# Side-chain changes in an antibody Fv against a bacterial glutaredoxin

The target is a bacterial glutaredoxin: MNPSDQTHSPGADPFDDGVDVLLVTSRACHLCEQAKDVLERLSGDYPLTWREVDMASSEGSAIVRSSRARFPPMIVVAGQFYGYGRLSEKKLRKDLERLMKET

The starting Fv, numbered sequentially along each chain: VH: QVQLVQSGAEVKKPGSSVKVSCKASGYTFTDYQIEWVRQAPGQGLEWMGIIDPYIGEADYNQRFKGRVTITADESTSTAYMELSSLRSEDTAVYYCARAWYDYAGALDLWGQGTLVTVSS VL: DIVMTQTPLSLSVTPGQPASISCRSSQSLRQRLLPDKLHWYLQKPGQSPQLLIYEVSDRFSGVPDRFSGSGSGTDFTLKISRVEAEDVGVYYCMQITQIPFTFGQGTKLEIK

Here is the predicted structure of the unmutated complex.
Amino acid sequence: MNPSDQTHSPGADPFDDGVDVLLVTSRACHLCEQAKDVLERLSGDYPLTWREVDMASSEGSAIVRSSRARFPPMIVVAGQFYGYGRLSEKKLRKDLERLMKET
Amino acid sequence: QVQLVQSGAEVKKPGSSVKVSCKASGYTFTDYQIEWVRQAPGQGLEWMGIIDPYIGEADYNQRFKGRVTITADESTSTAYMELSSLRSEDTAVYYCARAWYDYAGALDLWGQGTLVTVSS
Amino acid sequence: DIVMTQTPLSLSVTPGQPASISCRSSQSLRQRLLPDKLHWYLQKPGQSPQLLIYEVSDRFSGVPDRFSGSGSGTDFTLKISRVEAEDVGVYYCMQITQIPFTFGQGTKLEIK
């Protein structure tokens, strides 16, 4: 195996590093584990990275205020507020495929 | 069977209140928002409000000037819409509908409608 | 409030011919990365409304491919490539970009 096979740094394509997803969670979040399961499955099929953000943190609180979301989880996809509550794998899969085709 | 079944038709006097029920079955009630839409005879559709049935919080069309209250009962999988201080122009068919996605979802499932007649 | 204006309010179509319904919003419905939150419903005579197209152009399950939606921002169109007798009813566009959510006035489609 040749270690000189260089993976170049991301280029101008906004999806070179994949789609970034923020999952805003809390301790008393009845849909948060379901949302994590969805994001893990999608990260296996798409160039998607995700991270958890505590609702009480400064970053999480800002998302709650700007989105006017009422309960966790809140989901931000590629910097755009996507939704709160139950995360639909089917819907997000369609949206990811649409985003990739339009770039 | 996935369905929304509404309470029966009502005849009301001006100034009174009406409370229409909407019972969900065949899906997890708390996973989807419920919206209320009305339709006066021969007229178009008018959005009244939305509720998240898990949290129990609602948002409203301010056109109703605080006369509408939307609630949900998790234990019976039932949403309610109450309209107070009824006027003759509130005569309409009232629909409940399920939003497919929590807050941006299309209304993929509709109840059969409840006729409310307000007569002097 | 965002006002949704449909044209025409009524149309009569010979079976097999195309139909086109316009929906215009008083404010842009544009979203940065996602489809505009604009949906289409059909209310057949004596029935509850039913979802036809969501997010401008996506057909709901079971909706025939002769129905298509397009547009962005303030201008949206529903097209029926070949009208059939079962397509009779009132078509509504609806925005869910901001509360209050609002419908167009409806477009009554008849067969002639």

All structures and binding effects described here are computed predictions, not measurements.

## 1. Heavy-chain 100 and light-chain 33

With W to Y at heavy-chain position 100 and L to I at light-chain position 33, predicted affinity is essentially unchanged. Heavy-chain W100 has no stable partner, and tyrosine only grazes target R86. Light-chain I33 keeps the contact with target L99 and adds A78, but loses a backbone hydrogen bond to Q80. The starting design remains the current lead.

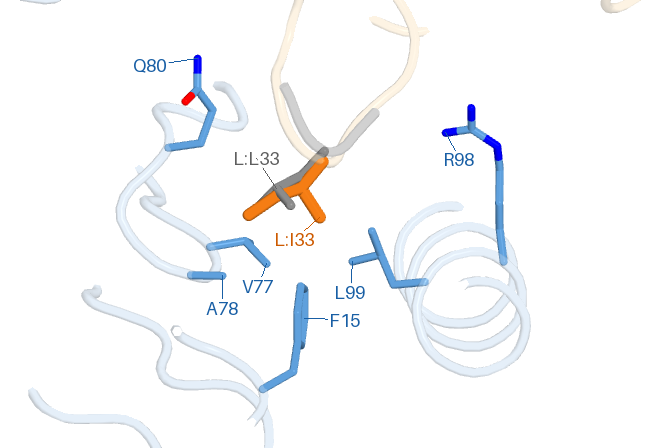
Light-chain L to I at position 33, with the old side chain gray, the new one orange, and target residues including A78, Q80 and L99 blue. Only one of the repeated predictions is pictured each time, with dashes for its possible hydrogen bonds; a bond that most other predictions lack is treated as absent in the text.

## 2. Heavy-chain 101 and light-chain 34

For Y to E at heavy-chain position 101 with L to F at light-chain position 34, we expect much stronger binding than the current lead's. Heavy-chain 101 leaves target S88 and K91 to lie against R86, a plausible partner for an acid. Light-chain F34 retains leucine's contacts with target Q80, Y82 and D95 and also reaches the hydrophobic V77 and L99. Either change could account for the gain, and both are carried forward.

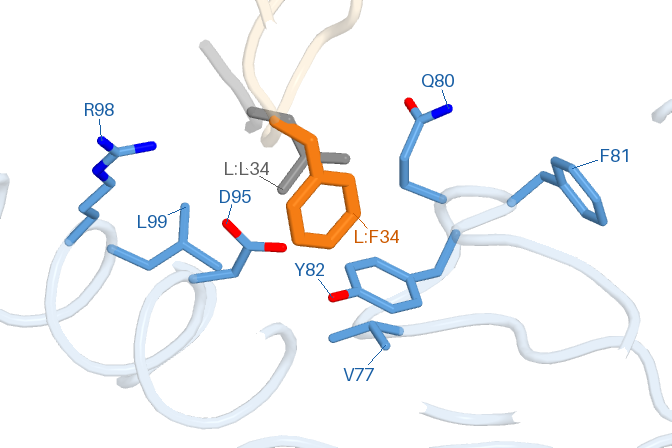
Light-chain L to F at position 34, among target V77, Q80, Y82, D95 and L99.

## 3. Heavy-chain 54 and light-chain 34

Y to V at heavy-chain position 54, with F to N at light-chain position 34: modelled binding holds steady. Heavy-chain V54 touches target L31 as well as H30. Light-chain N34 stays against target Y82 but trades the ring's wider packing for hydrogen bonds to K91 and the Y82 backbone. Polar contacts may compensate for lost hydrophobic ones, although the pose also shifts. Neither change is kept.

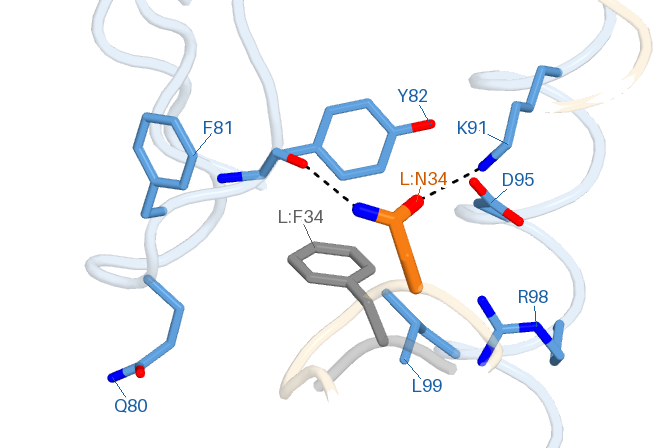
Light-chain F to N at position 34, with target Q80, Y82, K91 and L99.

## 4. Light-chain 54

Once Y to Q at light-chain position 54 is in the sequence, predicted affinity is far lower. The tyrosine only brushes target K94, and glutamine has no lasting contact. Elsewhere, heavy-chain E101 loses target R86 and heavy-chain D102 loses its hydrogen bond to target S88. The local contact hardly explains so large a penalty, so this framework tyrosine, which stays, may act indirectly.

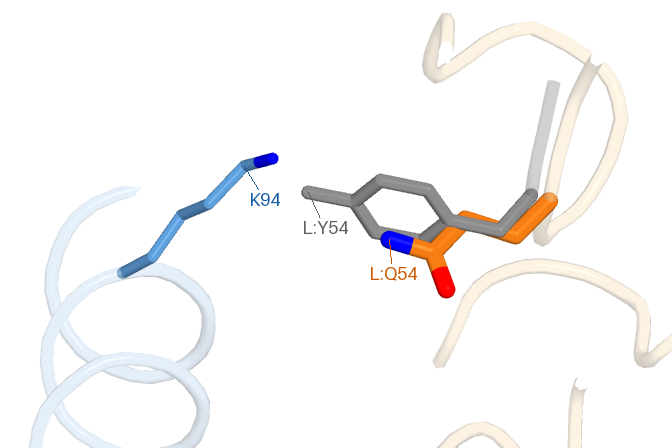
Light-chain Y to Q at position 54, beside target K94.

## 5. Light-chain 55

The variant with E to G at light-chain position 55 is expected to bind much more weakly than the current lead. Glutamate forms a salt bridge with target K91 while sitting near the like-charged D95. Glycine removes both interactions, and the result suggests that the attraction outweighs the repulsion. Glutamate is retained.

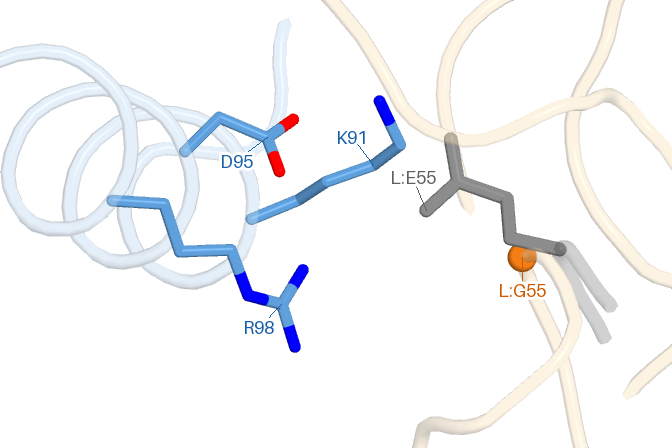
Light-chain E to G at position 55, with target K91, D95 and R98.

## 6. Heavy-chain 31 and 50

D to F at position 31 and I to F at position 50, both heavy-chain: computed binding deteriorates. F31 rests against target R86 but cannot reproduce aspartate's salt bridge. Heavy-chain F50 merely skims target R70, F71 and Y84, whereas isoleucine sits against F71. Either loss may matter, and the pair is dropped.

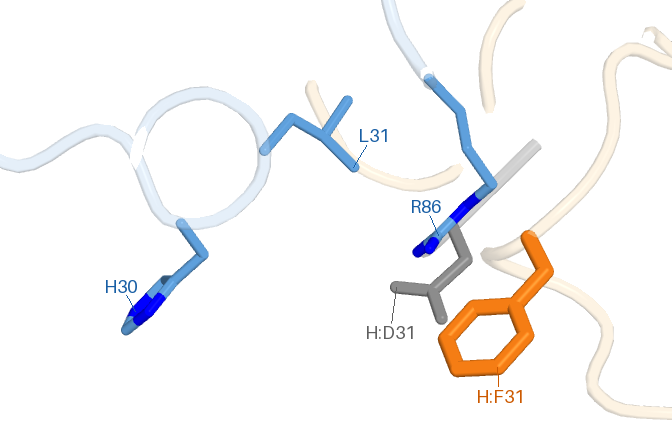
Heavy-chain D to F at position 31, with target H30, L31 and R86.

## 7. Heavy-chain 31

With D to T at heavy-chain position 31 alone, predicted affinity falls. The salt bridge to target R86 dwindles to a glancing contact, and heavy-chain T30 loses its backbone hydrogen bond to target H30. Both neutral replacements at position 31 share these losses, which suggests that the charge is useful. Aspartate stays.

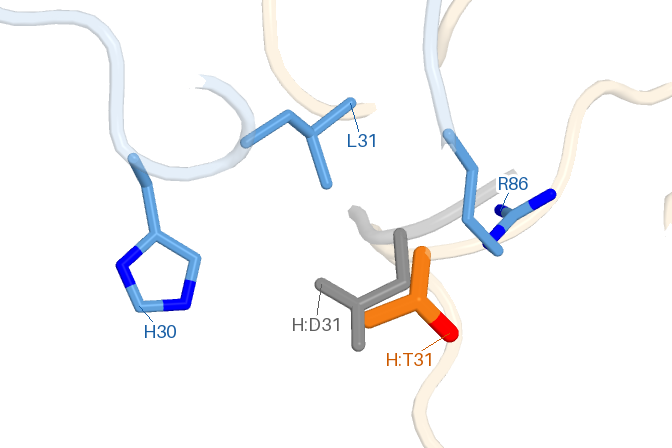
Heavy-chain D to T at position 31, near target H30, L31 and R86.

## 8. Heavy-chain 102 and light-chain 101

For D to T at heavy-chain position 102 with F to S at light-chain position 101, we expect weaker binding. Heavy-chain T102 lies against target Y84 and G85 instead of hydrogen-bonding to S88, and neighbouring heavy-chain E101 loses target R86. Light-chain S101 gives up a faint contact with target Y84. The two effects cannot be separated, and the current lead stands.

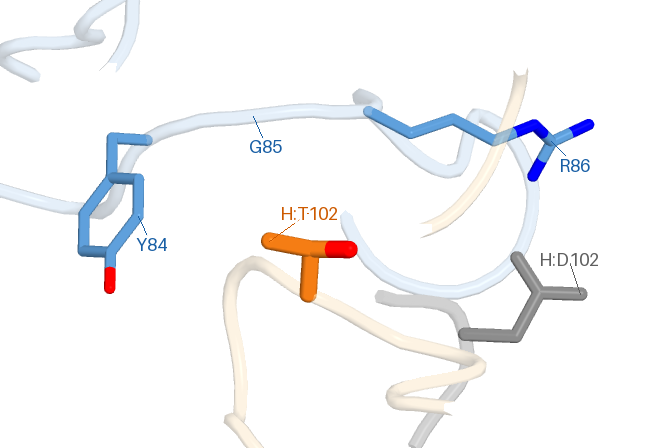
Heavy-chain D to T at position 102, with target Y84, G85 and R86 and the old binder superimposed on the new pose.

## 9. Heavy-chain 103

Y to K at heavy-chain position 103: modelled binding declines against the current lead. Neither side chain contacts the target consistently, so direct interactions do not explain the result, although heavy-chain Y32 does lose touch with target R86. The change is discarded.

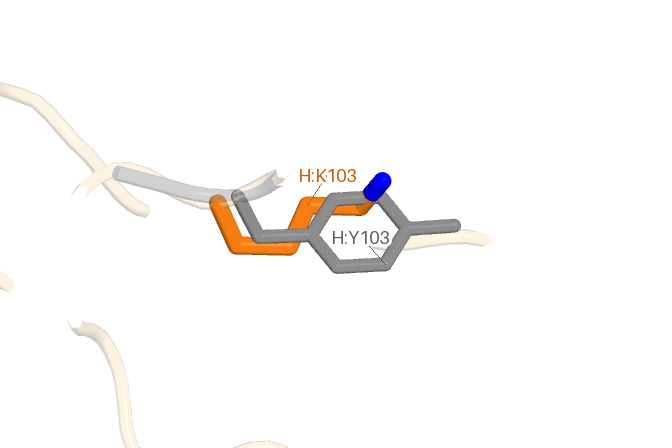
Heavy-chain Y to K at position 103, with no target residue near enough to draw.

## 10. Heavy-chain 52

Once D to A at heavy-chain position 52 is in place, predicted affinity is higher. Both residues meet target F71, but a methyl group probably suits that nonpolar ring better than a carboxylate, which is costly to strip of water. Nearby, heavy-chain Y54 gains contact with target L31 and a hydrogen bond to the P72 backbone, while heavy-chain D31 gains one to target H30. Alanine joins the current lead.

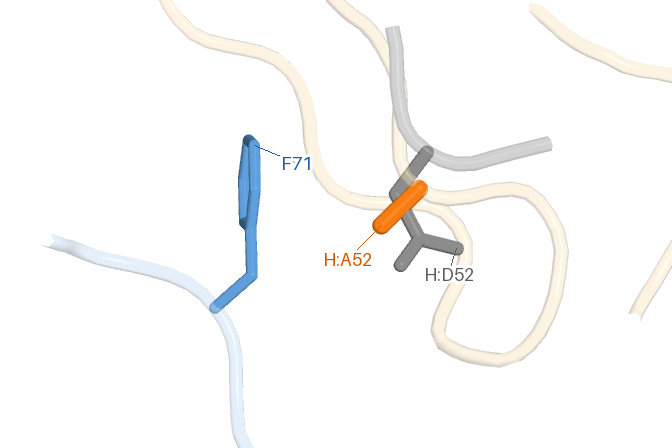
Heavy-chain D to A at position 52, beside target F71.

## 11. Light-chain 34

For F to W at light-chain position 34, expected binding is on par with the current lead's. Tryptophan keeps target V77, Y82 and D95 and hydrogen-bonds to the F81 backbone, but relinquishes Q80 and L99. Light-chain R32 also loses hydrogen bonds to target A78 and Q80. Gains and losses appear to cancel, and phenylalanine remains.

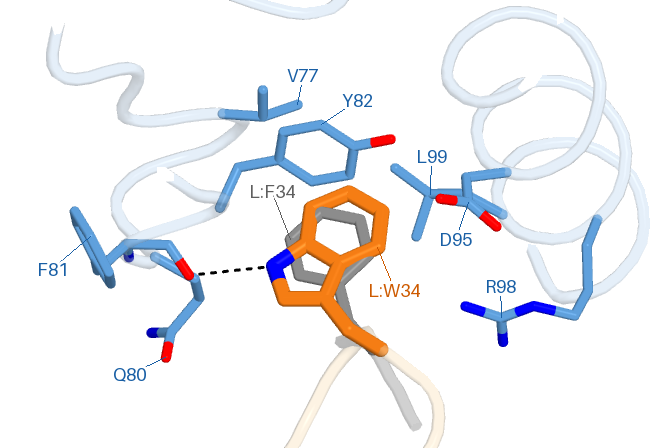
Light-chain F to W at position 34, among target V77, F81, Y82 and D95.

## 12. Heavy-chain 33

Q to D at heavy-chain position 33: predicted binding deteriorates sharply. Glutamine lightly contacts target Y84, G85 and R86, whereas aspartate grazes R70 and F71 without forming a salt bridge. Heavy-chain T30 and D31 lose their hydrogen bonds to target H30. An unpaired charge near target F71 may be the liability, echoing round 10. The change is set aside.

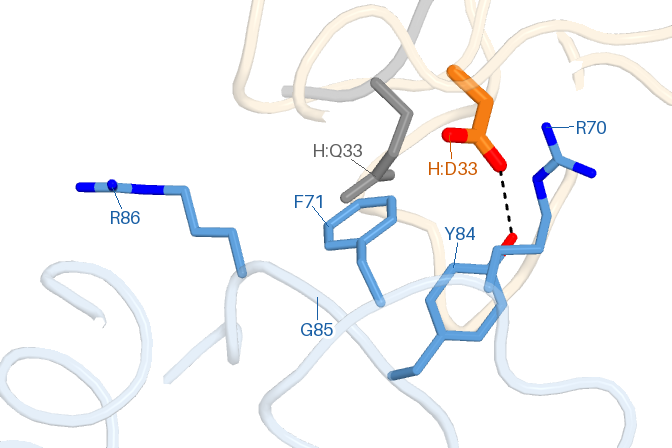
Heavy-chain Q to D at position 33, with target R70, F71, Y84, G85 and R86.

## 13. Heavy-chain 30 and light-chain 55

With T to Q at heavy-chain position 30 and E to Y at light-chain position 55, computed affinity is lower. Heavy-chain Q30 preserves the backbone hydrogen bond to target H30 and adds packing there. Light-chain Y55 touches target K91 but forfeits the salt bridge. That loss is a likely cause, given round 5, though it is not isolated here. Neither change is kept.

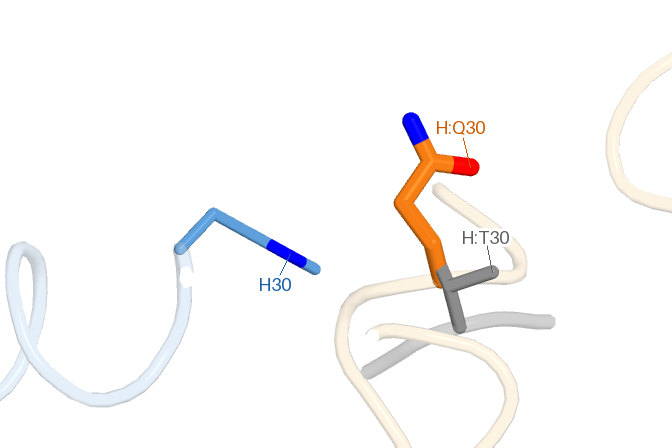
Heavy-chain T to Q at position 30, beside target H30.

## 14. Heavy-chain 59 and light-chain 98

For D to W at heavy-chain position 59 with Q to W at light-chain position 98, we expect binding similar to the current lead's. Heavy-chain W59 keeps target R70 and extends to F71. Light-chain W98 stays against target R68 without glutamine's hydrogen bond. The added aromatic bulk brings no evident net benefit and is not carried forward.

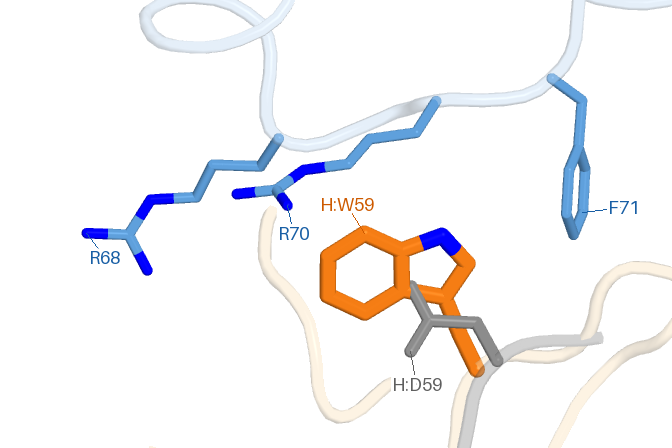
Heavy-chain D to W at position 59, with target R68, R70 and F71.

## 15. Heavy-chain 100 and light-chain 98

W to D at heavy-chain position 100, with Q to P at light-chain position 98: modelled binding improves. Heavy-chain D100 turns a marginal contact with target R86 into a salt bridge, and heavy-chain D102 now pairs with the same arginine. Light-chain P98 still touches target R68 but loses the hydrogen bond. Charge pairing is the more obvious explanation, although proline may contribute. Both changes are adopted.

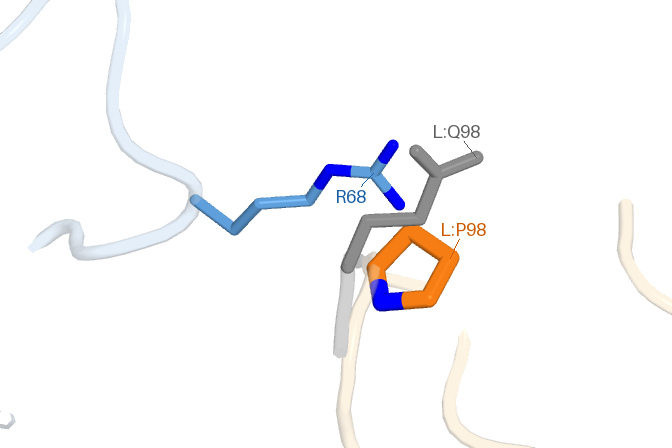
Light-chain Q to P at position 98, beside target R68.

## What the target favors

The best design comes from round 15 and is predicted to bind far more strongly than the start. It carries heavy-chain A52, D100 and E101 and light-chain F34 and P98.

Its sequence: VH: QVQLVQSGAEVKKPGSSVKVSCKASGYTFTDYQIEWVRQAPGQGLEWMGIIAPYIGEADYNQRFKGRVTITADESTSTAYMELSSLRSEDTAVYYCARADEDYAGALDLWGQGTLVTVSS VL: DIVMTQTPLSLSVTPGQPASISCRSSQSLRQRLFPDKLHWYLQKPGQSPQLLIYEVSDRFSGVPDRFSGSGSGTDFTLKISRVEAEDVGVYYCMQITPIPFTFGQGTKLEIK

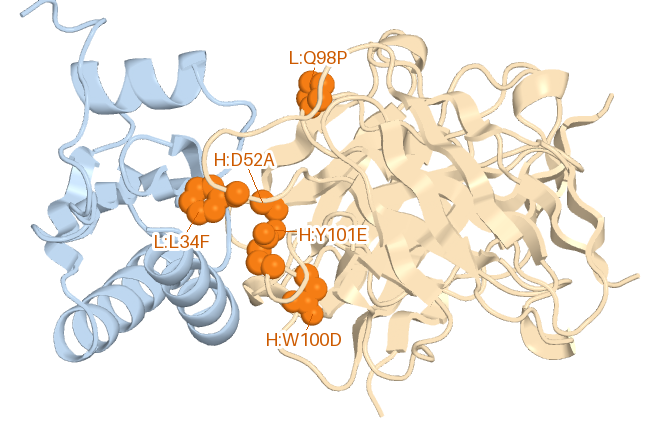
The final complex, with the target pale blue, the binder pale orange, and side chains that differ from the start as orange spheres.

The predictions favor acids placed directly against the target's basic residues. Heavy-chain D100, E101 and D102 gather around target R86, heavy-chain D59 pairs with target R70, and light-chain E55 and D58 pair with target K91 and K94, respectively. Aspartate is also preferred at heavy-chain 31, which in the final model meets target H30 and L31.

Nonpolar side chains are favored at two other patches. Heavy-chain I50, A52 and I55 surround target F71, while light-chain L33 and F34 cover the surface around target V77, Q80, Y82 and L99. Light-chain 34 has some latitude, accepting tryptophan or, alongside a second change, asparagine.

The predictions argue against aspartate at heavy-chain 33 or 52, close to target F71, and against removing the charge at light-chain 55. They also favor keeping light-chain Y54 and heavy-chain Y103, whose tested replacements lower predicted affinity even though these tyrosines make little direct contact.